Interviewer: The target is a tetratricopeptide repeat protein from Myxococcota, possibly just one domain of it.

Target sequence: MGIRAATCACLLIGVSLATTSQAQGTAKQDKPAKADSGAVKKDPDGLKGISPFWEAVNRGNSAYIARDYDKAITEFREAITKEPQNALGHYRMAEAQRAKGDLPAAEASLTDALRYAGNNPPLRAKIQFLMADLKEREKAYDDAIAKWTDYEGAAAKPESKAYAETAPERKKRIETWKQLVKDYGAVKARIAKRLAEDDKK

Starting nanobody sequence: EVQLLESGGGLVQPGGSLRLSCAASGRTLSNFFLAWFRQAPGKERELVSEIFVSGIAIYADSVKGRFTISRDNSKNTLYLQMNSLKPEDTAVYYCNAELTTGYYTLDYWGQGTLVTVSS

Predicted structure:
């Protein structure tokens, strides 16, 4: 929406005003006496002390590795507060919520992540993969098929670096399972009917 | 379709409180991004607060600590609790609901409810 897009730009500026409170904090930070080389090599997943967002993501990642999922969620929530429009924070929180077994929370966080993943094809594919996988785990199979179709579209882009063939494989697995359940139900019904007839004797 | 209906506006003295509600009909809002905007006379519409599907809330600096956004998915309703109201909070408040599937966005607005803060 134009207001949403302009408001997202203004909201990004407004969220950047919350980020600007962070930037104001950065402006109030002590100035390093001298840059060592003027070149700083950054690991986007491992940066510390340069961005409050990345500091929180790093703490969350460390907690996740330690299997402290409550702490991981807390830290990823802090990251989201610093950069609400950054899909990574939402996605990492979803991963931690899934690992904790809170599937509804994970789905909510993935919905939030997807909103902001348009400029990051690899992350978008990861988000949609997990959305589909969660529906499958919940046995919401019609929804899972729809989500695997969404994933297939995202994964088809070379930039995603994703394997699109997972989608038809998972959809076929779902279809096979539904047929097995149908066949088992028919067998169970025949056995129950035979037992009822025998009892009449 | 989705229809949004705001309520809870009115006249209140500085320092007072109001609770705005936005009831939705037509669809459940559980997967929507929900927000409150406001527009004061002669000013542009501005974001007041937004609540993500995850439940994380963000606030404009001018209302942080005084306003609380919340949603009740069982009642299909968005709320804004406004405390410590100031004359500069006087505005028409609008409910907004956005649904995105990653490639398209559906966007719905209420008609607004007037909040007047004056002595």
């Amino acid at each position: 929406m134009g207001i949403r897009a302009a408001t997202c730009a203004c909201l990004l500026i407004g969220v950047s005003l919350a980020t600007t409170s962070q930037a104001q904090g950065t402006a109030k930070q002590d100035k390093p006496a001298k840059a060592d080389s003027g070149a700083v090599k950054k690991d986007p997943d491992g940066l510390k002390g340069i961005s409050p967002f990345w500091e929180a993501v790093n703490r969350g990642n460390s907690a996740y590795i330690a299997r402290d999922y409550d702490k991981a969620i807390t830290e990823f929530r802090e990251a989201i507060t610093k950069e609400p429009q950054n899909a990574l924070g939402h996605y990492r929180m979803a991963e931690a919520q899934r690992a904790k077994g809170d599937l509804p929370a994970a789905e909510a966080s993935l919905t939030d992540a997807l909103r902001y993943a348009g400029n990051n094809p690899p992350l978008r594919a990861k988000i949609q993969f997990l959305m589909a996988d969660l529906k499958e785990r919940e046995k919401a199979y019609d929804d899972a098929i729809a989500k695997w179709t969404d994933y297939e579209g995202a994964a088809a882009k070379p930039e995603s670096k994703a394997y699109a063939e997972t989608a038809p494989e998972r959809k076929k697995r779902i279809e096979t399972w539904k047929q097995l359940v149908k066949d088992y139900g028919a067998v169970k019904a025949r056995i129950a009917k035979r037992l009822a007839e025998d009892d009449k004797k | 379709e989705v229809q949004l209906l705001e309520s809870g506006g009115g006249l209140v003295q500085p320092g007072g409180s109001l609770r705005l509600s936005c009831a939705a009909s037509g669809r459940t809002l559980s997967n929507f991004f929900l927000a409150w905007f406001r527009q004061a006379p002669g000013k542009e519409r501005e974001l007041v607060s937004e609540i993500f599907v995850s439940g994380i809330a963000i606030y404009a600096d001018s209302v942080k600590g005084r306003f609380t956004i919340s949603r009740d998915n069982s009642k299909n309703t968005l709320y804004l609790q406004m405390n410590s109201l100031k004359p500069e909070d006087t505005a028409v408040y609008y409910c907004n609901a956005e649904l995105t599937t990653g490639y398209y966005t559906l966007d719905y607005w209420g008609q607004g409810t007037l909040v007047t803060v004056s002595s």

Designer: All structures and binding effects discussed here are computed, and none is measured.

Interviewer: Numbering sequentially along each chain, the first candidate is V53L, in the nanobody's CDR2. What happens?

Designer: It underperforms in silico. Val53 rests against the target's Ala108, Thr111 and Asp112. Leucine keeps the backbone hydrogen bond to Asp112 but no longer nestles against that residue, and the binder repositions. The longer side chain probably fits this helix less well.

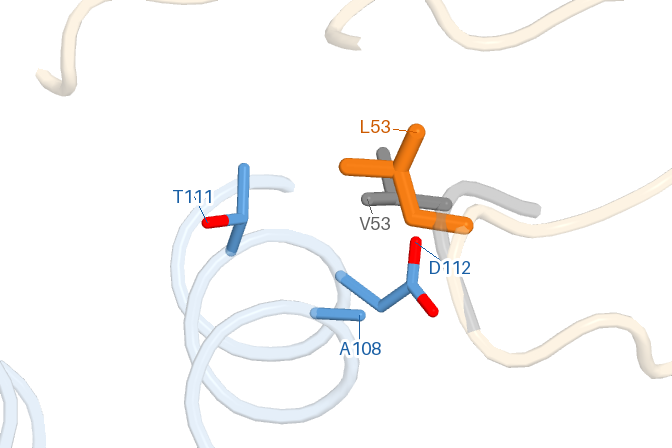
V53L beside target Ala108, Thr111 and Asp112, with the old side chain gray, the new one orange and target residues blue. Dashes in these pictures mark polar contacts in a single prediction; some don't hold up in repeat predictions, and the text doesn't count them.

Interviewer: And Y103R, in CDR3?

Designer: The prediction is essentially unchanged. Tyr103 lies against the target's Arg124, whereas arginine, in an altered pose, forms a salt bridge with target Asp150. One contact seems to substitute for the other.

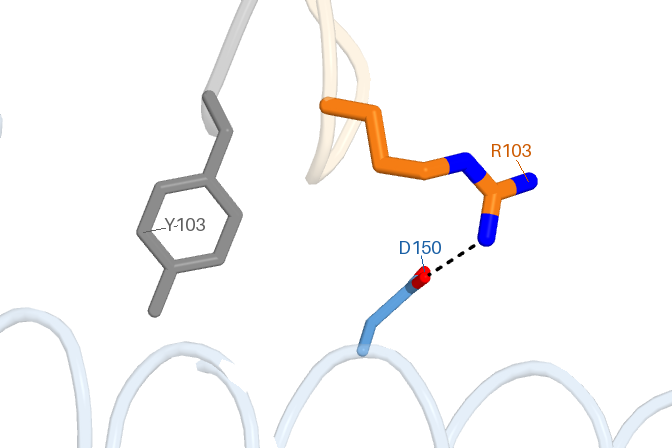
Y103R near target Asp150, with the old binder overlaid on the new pose.

Interviewer: What about its neighbor, G102E?

Designer: It comes out about level in silico. Gly102 hydrogen bonds through its backbone to the target's Arg124. With glutamate the binder moves and that bond disappears, leaving only glancing contact with target Leu114, Arg124 and Gln128.

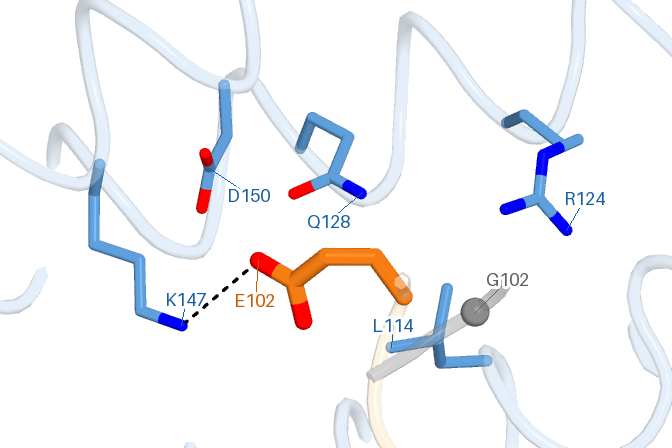
G102E among target Leu114, Arg124, Gln128, Lys147 and Asp150.

Interviewer: How does T101E fare in the same loop?

Designer: The modelled interaction holds steady. Thr101 only grazes the target's Leu114, and glutamate finds no lasting partner as the binder resettles. Little is apparently given up or added.

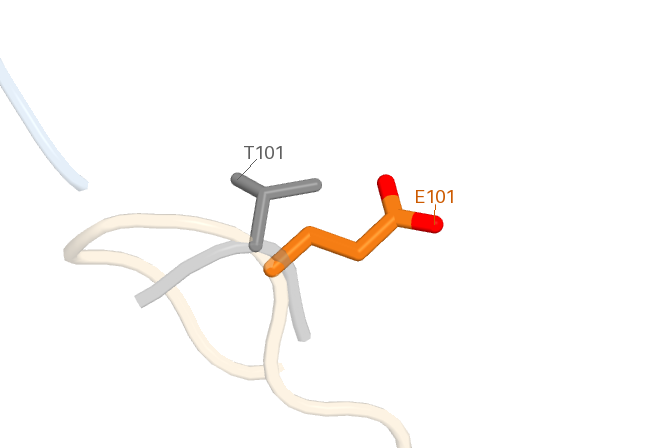
T101E, with no target residue close enough to draw.

Interviewer: And E98V, near the start of CDR3?

Designer: That brings a predicted gain. Glu98 forms a salt bridge with the target's Arg115, while valine sits against the same arginine in an adjusted pose. Arginine has a hydrocarbon stem, and covering it may be worth more than a charge pair that must shed water to form. E98V enters the parent sequence, the best so far, on which subsequent swaps are built and judged.

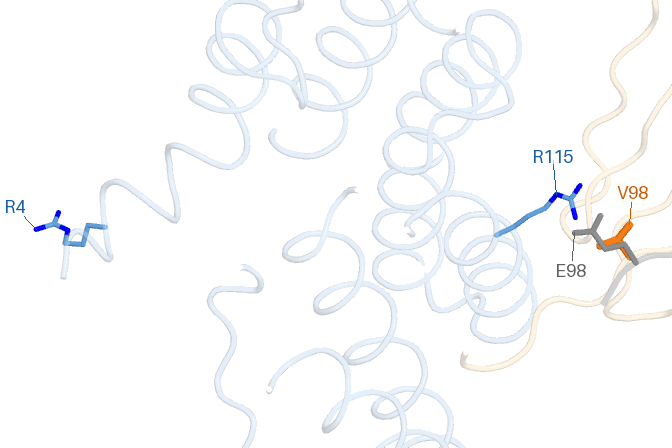
E98V with target Arg4 and Arg115.

Interviewer: What does N31Y do in CDR1?

Designer: There is no appreciable predicted change. Asn31 brushes the target's Thr111, and tyrosine instead leans on target Glu107 as the binder reorients. That extra contact seems to add little.

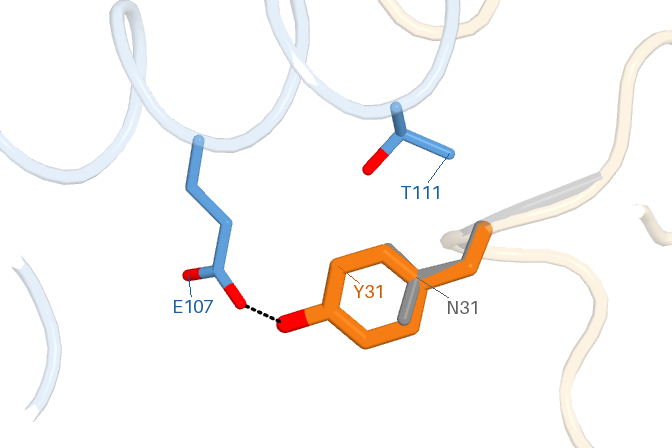
N31Y near target Glu107 and Thr111, with the old binder overlaid on the new pose.

Interviewer: Staying in CDR1, what about F33I?

Designer: The modelled interaction gets stronger. Both side chains touch the target's Arg115, but other contacts change. The binder's Glu50 gains a hydrogen bond to target Tyr116. Its Tyr103 trades a hydrogen bond to the backbone of target Ala154 for one to that of Thr149, and settles against Asp150. Replacing the bulky ring may let the surfaces seat better. F33I joins the parent sequence.

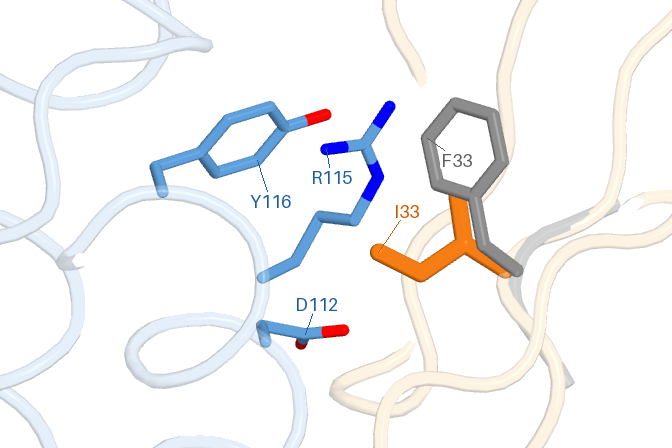
F33I beside target Asp112, Arg115 and Tyr116.

Interviewer: Back in CDR2, how does F52S do?

Designer: It gives a large predicted loss. Phe52 spans the target's Pro84, His90, Asp112 and Tyr116, but serine reaches only Asp112, forming a hydrogen bond. The binder's Ile56 also loses target Arg77 and Met93. New contacts from binder Ile33 to target Tyr116 and binder Ile58 to target Gln85 evidently cannot replace the ring's broad surface.

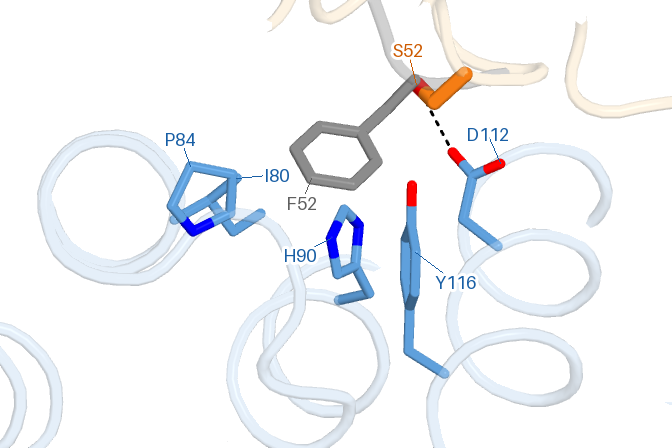
F52S among target Ile80, Pro84, His90, Asp112 and Tyr116.

Interviewer: And F52Q at the same position?

Designer: This candidate underperforms in silico by a wide margin. Glutamine hydrogen bonds to the target's Tyr116 and the backbone of Pro84, and touches Asp112, but misses His90. Binder Ile33 gains target Tyr116, yet Ile56 again loses Arg77 and Met93, and Tyr103 comes away from Asp150. Both polar replacements suggest that this site needs a large nonpolar face, which may also position Ile56.

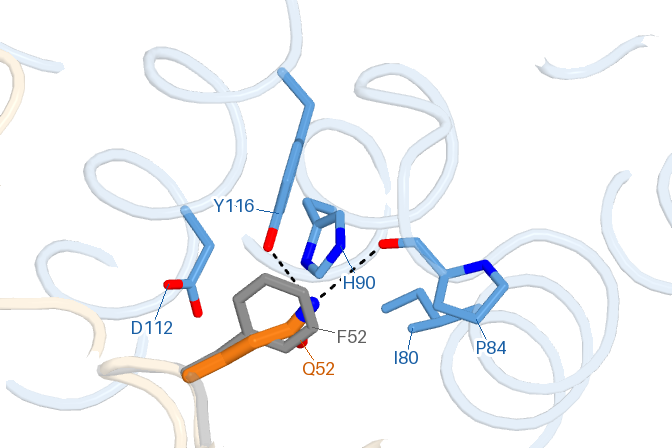
F52Q among target Ile80, Pro84, His90, Asp112 and Tyr116, with the old binder overlaid on the new pose.

Interviewer: What comes of I33V?

Designer: The modelled interaction gets much weaker. Valine still touches the target's Arg115, and the binder's Glu50 even gains a salt bridge to it, so the contacts do not explain the drop. Perhaps the fit is narrow, with phenylalanine too bulky and valine one carbon short.

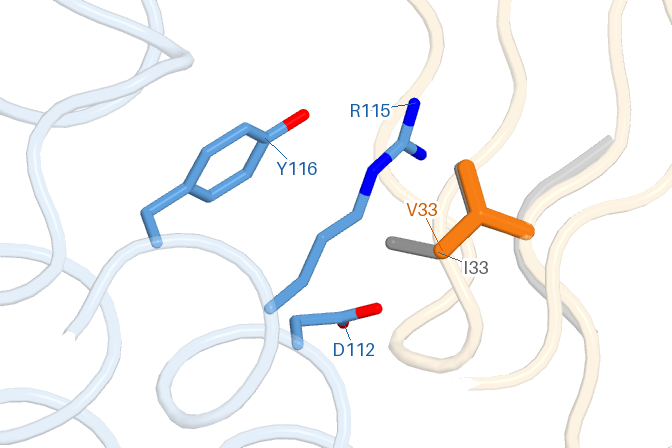
I33V beside target Asp112, Arg115 and Tyr116.

Interviewer: Returning to CDR3, what about G102H?

Designer: It roughly ties with the parent sequence in silico. Histidine preserves glycine's backbone bond to the target's Arg124, hydrogen bonds to Gln128, and touches Asp150 and Ala154. The binder's Tyr103 switches its hydrogen bond from target Thr149 to Asp150. The added contacts bring no net predicted benefit.

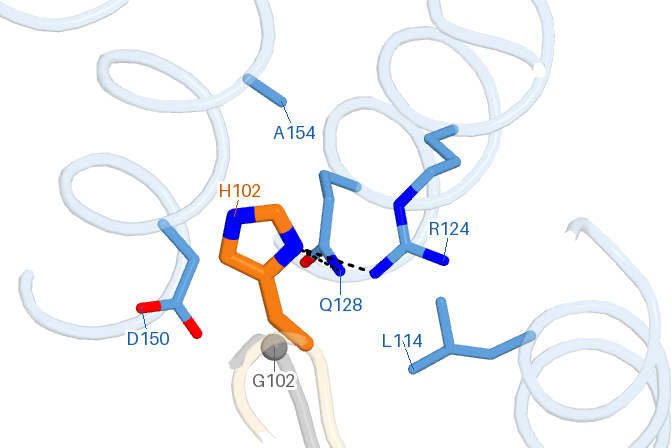
G102H among target Leu114, Arg124, Gln128, Asp150 and Ala154.

Interviewer: And G102A?

Designer: Alanine outperforms the parent sequence in silico. It keeps the backbone bond to the target's Arg124 and adds contact with Asp150, while binder Tyr103 makes the same switch to Asp150. Histidine does all that too, so contacts alone cannot explain the difference. A methyl group may steady the loop without the cost of accommodating a larger polar side chain like histidine or glutamate. G102A is carried forward.

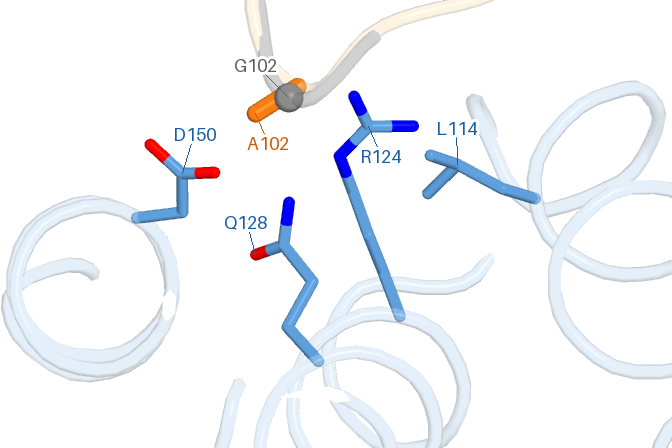
G102A among target Leu114, Arg124, Gln128 and Asp150.

Interviewer: How does S54R fare in CDR2?

Designer: The predicted loss is large. Ser54 hydrogen bonds to the target's Asp112 through both backbone and side chain. Arginine keeps only the backbone bond and lies along target Ala105 and Ala108, forming no salt bridge with Asp112. Binder Phe52 picks up target Ile80, but the small, well-placed hydroxyl appears to matter more.

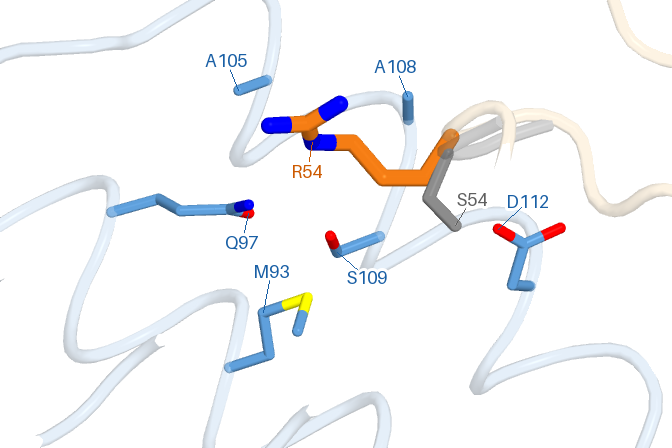
S54R among target Met93, Gln97, Ala105, Ala108, Ser109 and Asp112.

Interviewer: What about V53Y, next door?

Designer: The modelled interaction gets weaker. Like leucine, tyrosine retains the target's Ala108 and Thr111 and the backbone bond to Asp112, but gives up valine's snug contact with Asp112. Both results suggest that a compact side chain suits this spot.

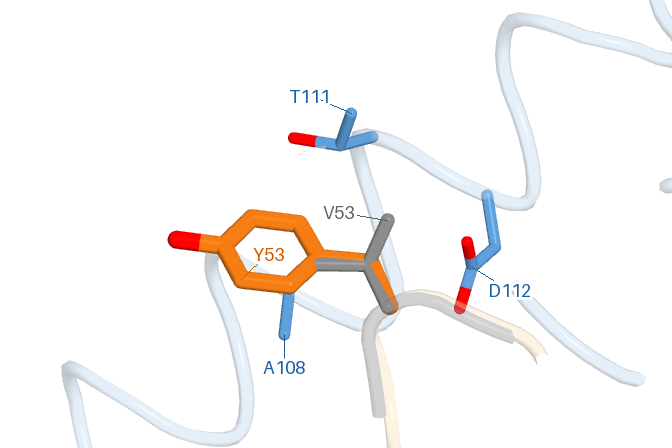
V53Y beside target Ala108, Thr111 and Asp112, with the old binder overlaid on the new pose.

Interviewer: And T101I, in CDR3?

Designer: That is a predicted loss. Thr101 skims the target's Leu114 and Arg124, and isoleucine makes no stable contact. Binder Tyr103 loses its hold on target Asp150, hydrogen bond included, and rests against Arg124 instead. Since glutamate also lacks a partner here yet makes little difference in an earlier parent sequence, the cost probably arises indirectly, through the loop's arrangement.

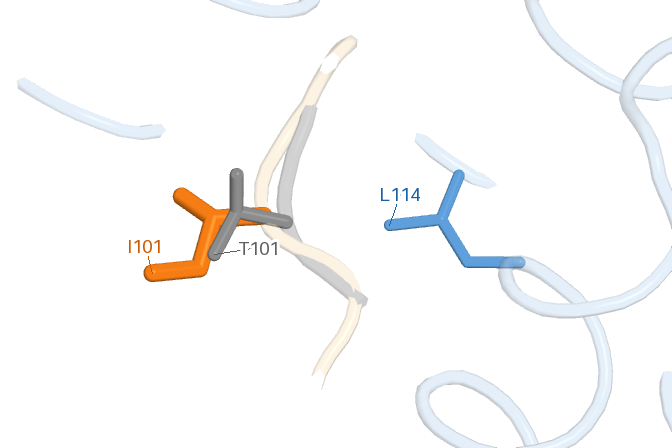
T101I near target Leu114.

Interviewer: What does Y103R do in the current parent sequence?

Designer: It performs about the same in silico. Tyr103 now lies against the target's Asp150 and hydrogen bonds to it, and arginine replaces that with a salt bridge. Either seems an adequate partner for the carboxylate, and tyrosine stays.

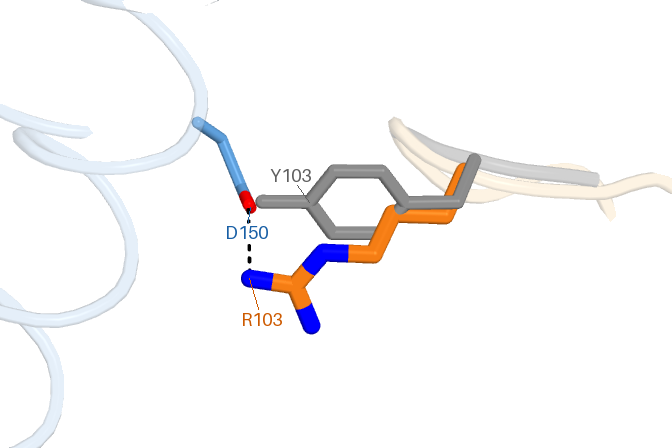
Y103R with target Asp150, with the old binder overlaid on the new pose.

Interviewer: Which design comes out best overall?

Designer: The one carrying F33I/E98V/G102A. It far outperforms the starting nanobody in silico, and its interface is predicted with confidence.

Final sequence: EVQLLESGGGLVQPGGSLRLSCAASGRTLSNFILAWFRQAPGKERELVSEIFVSGIAIYADSVKGRFTISRDNSKNTLYLQMNSLKPEDTAVYYCNAVLTTAYYTLDYWGQGTLVTVSS

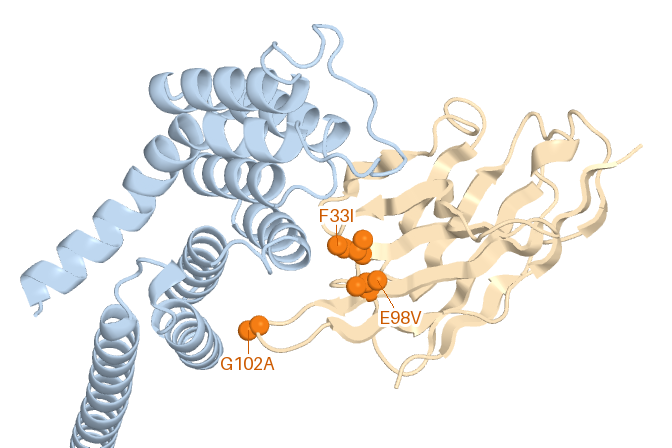
The final complex, with the target pale blue, the binder pale orange and side chains differing from the start as orange spheres.

Interviewer: So what does this target want from a binder?

Designer: The predictions favor a CDR2 fitted closely around the target's Asp112. That means aromatic Phe52, which also covers target Pro84, His90 and Tyr116, compact Val53, and Ser54 with its two hydrogen bonds. Alongside them, binder Ile56 meets target Arg77, Ile80 and Met93, Ile58 meets Pro84, and Glu50 bonds to Tyr116, though these three binder positions are never varied.

Around the target's Arg115, the predictions favor branched nonpolar side chains, isoleucine at binder position 33 and valine at 98, with Thr100 also in contact. Further along CDR3, they favor small Ala102, its backbone bonded to target Arg124, and tyrosine or arginine at 103 facing target Asp150.

They disfavor serine or glutamine at 52, larger residues at 53, arginine at 54, valine at 33 and isoleucine at 101. Here, close fit appears to count for more than extra salt bridges or sheer amount of contact.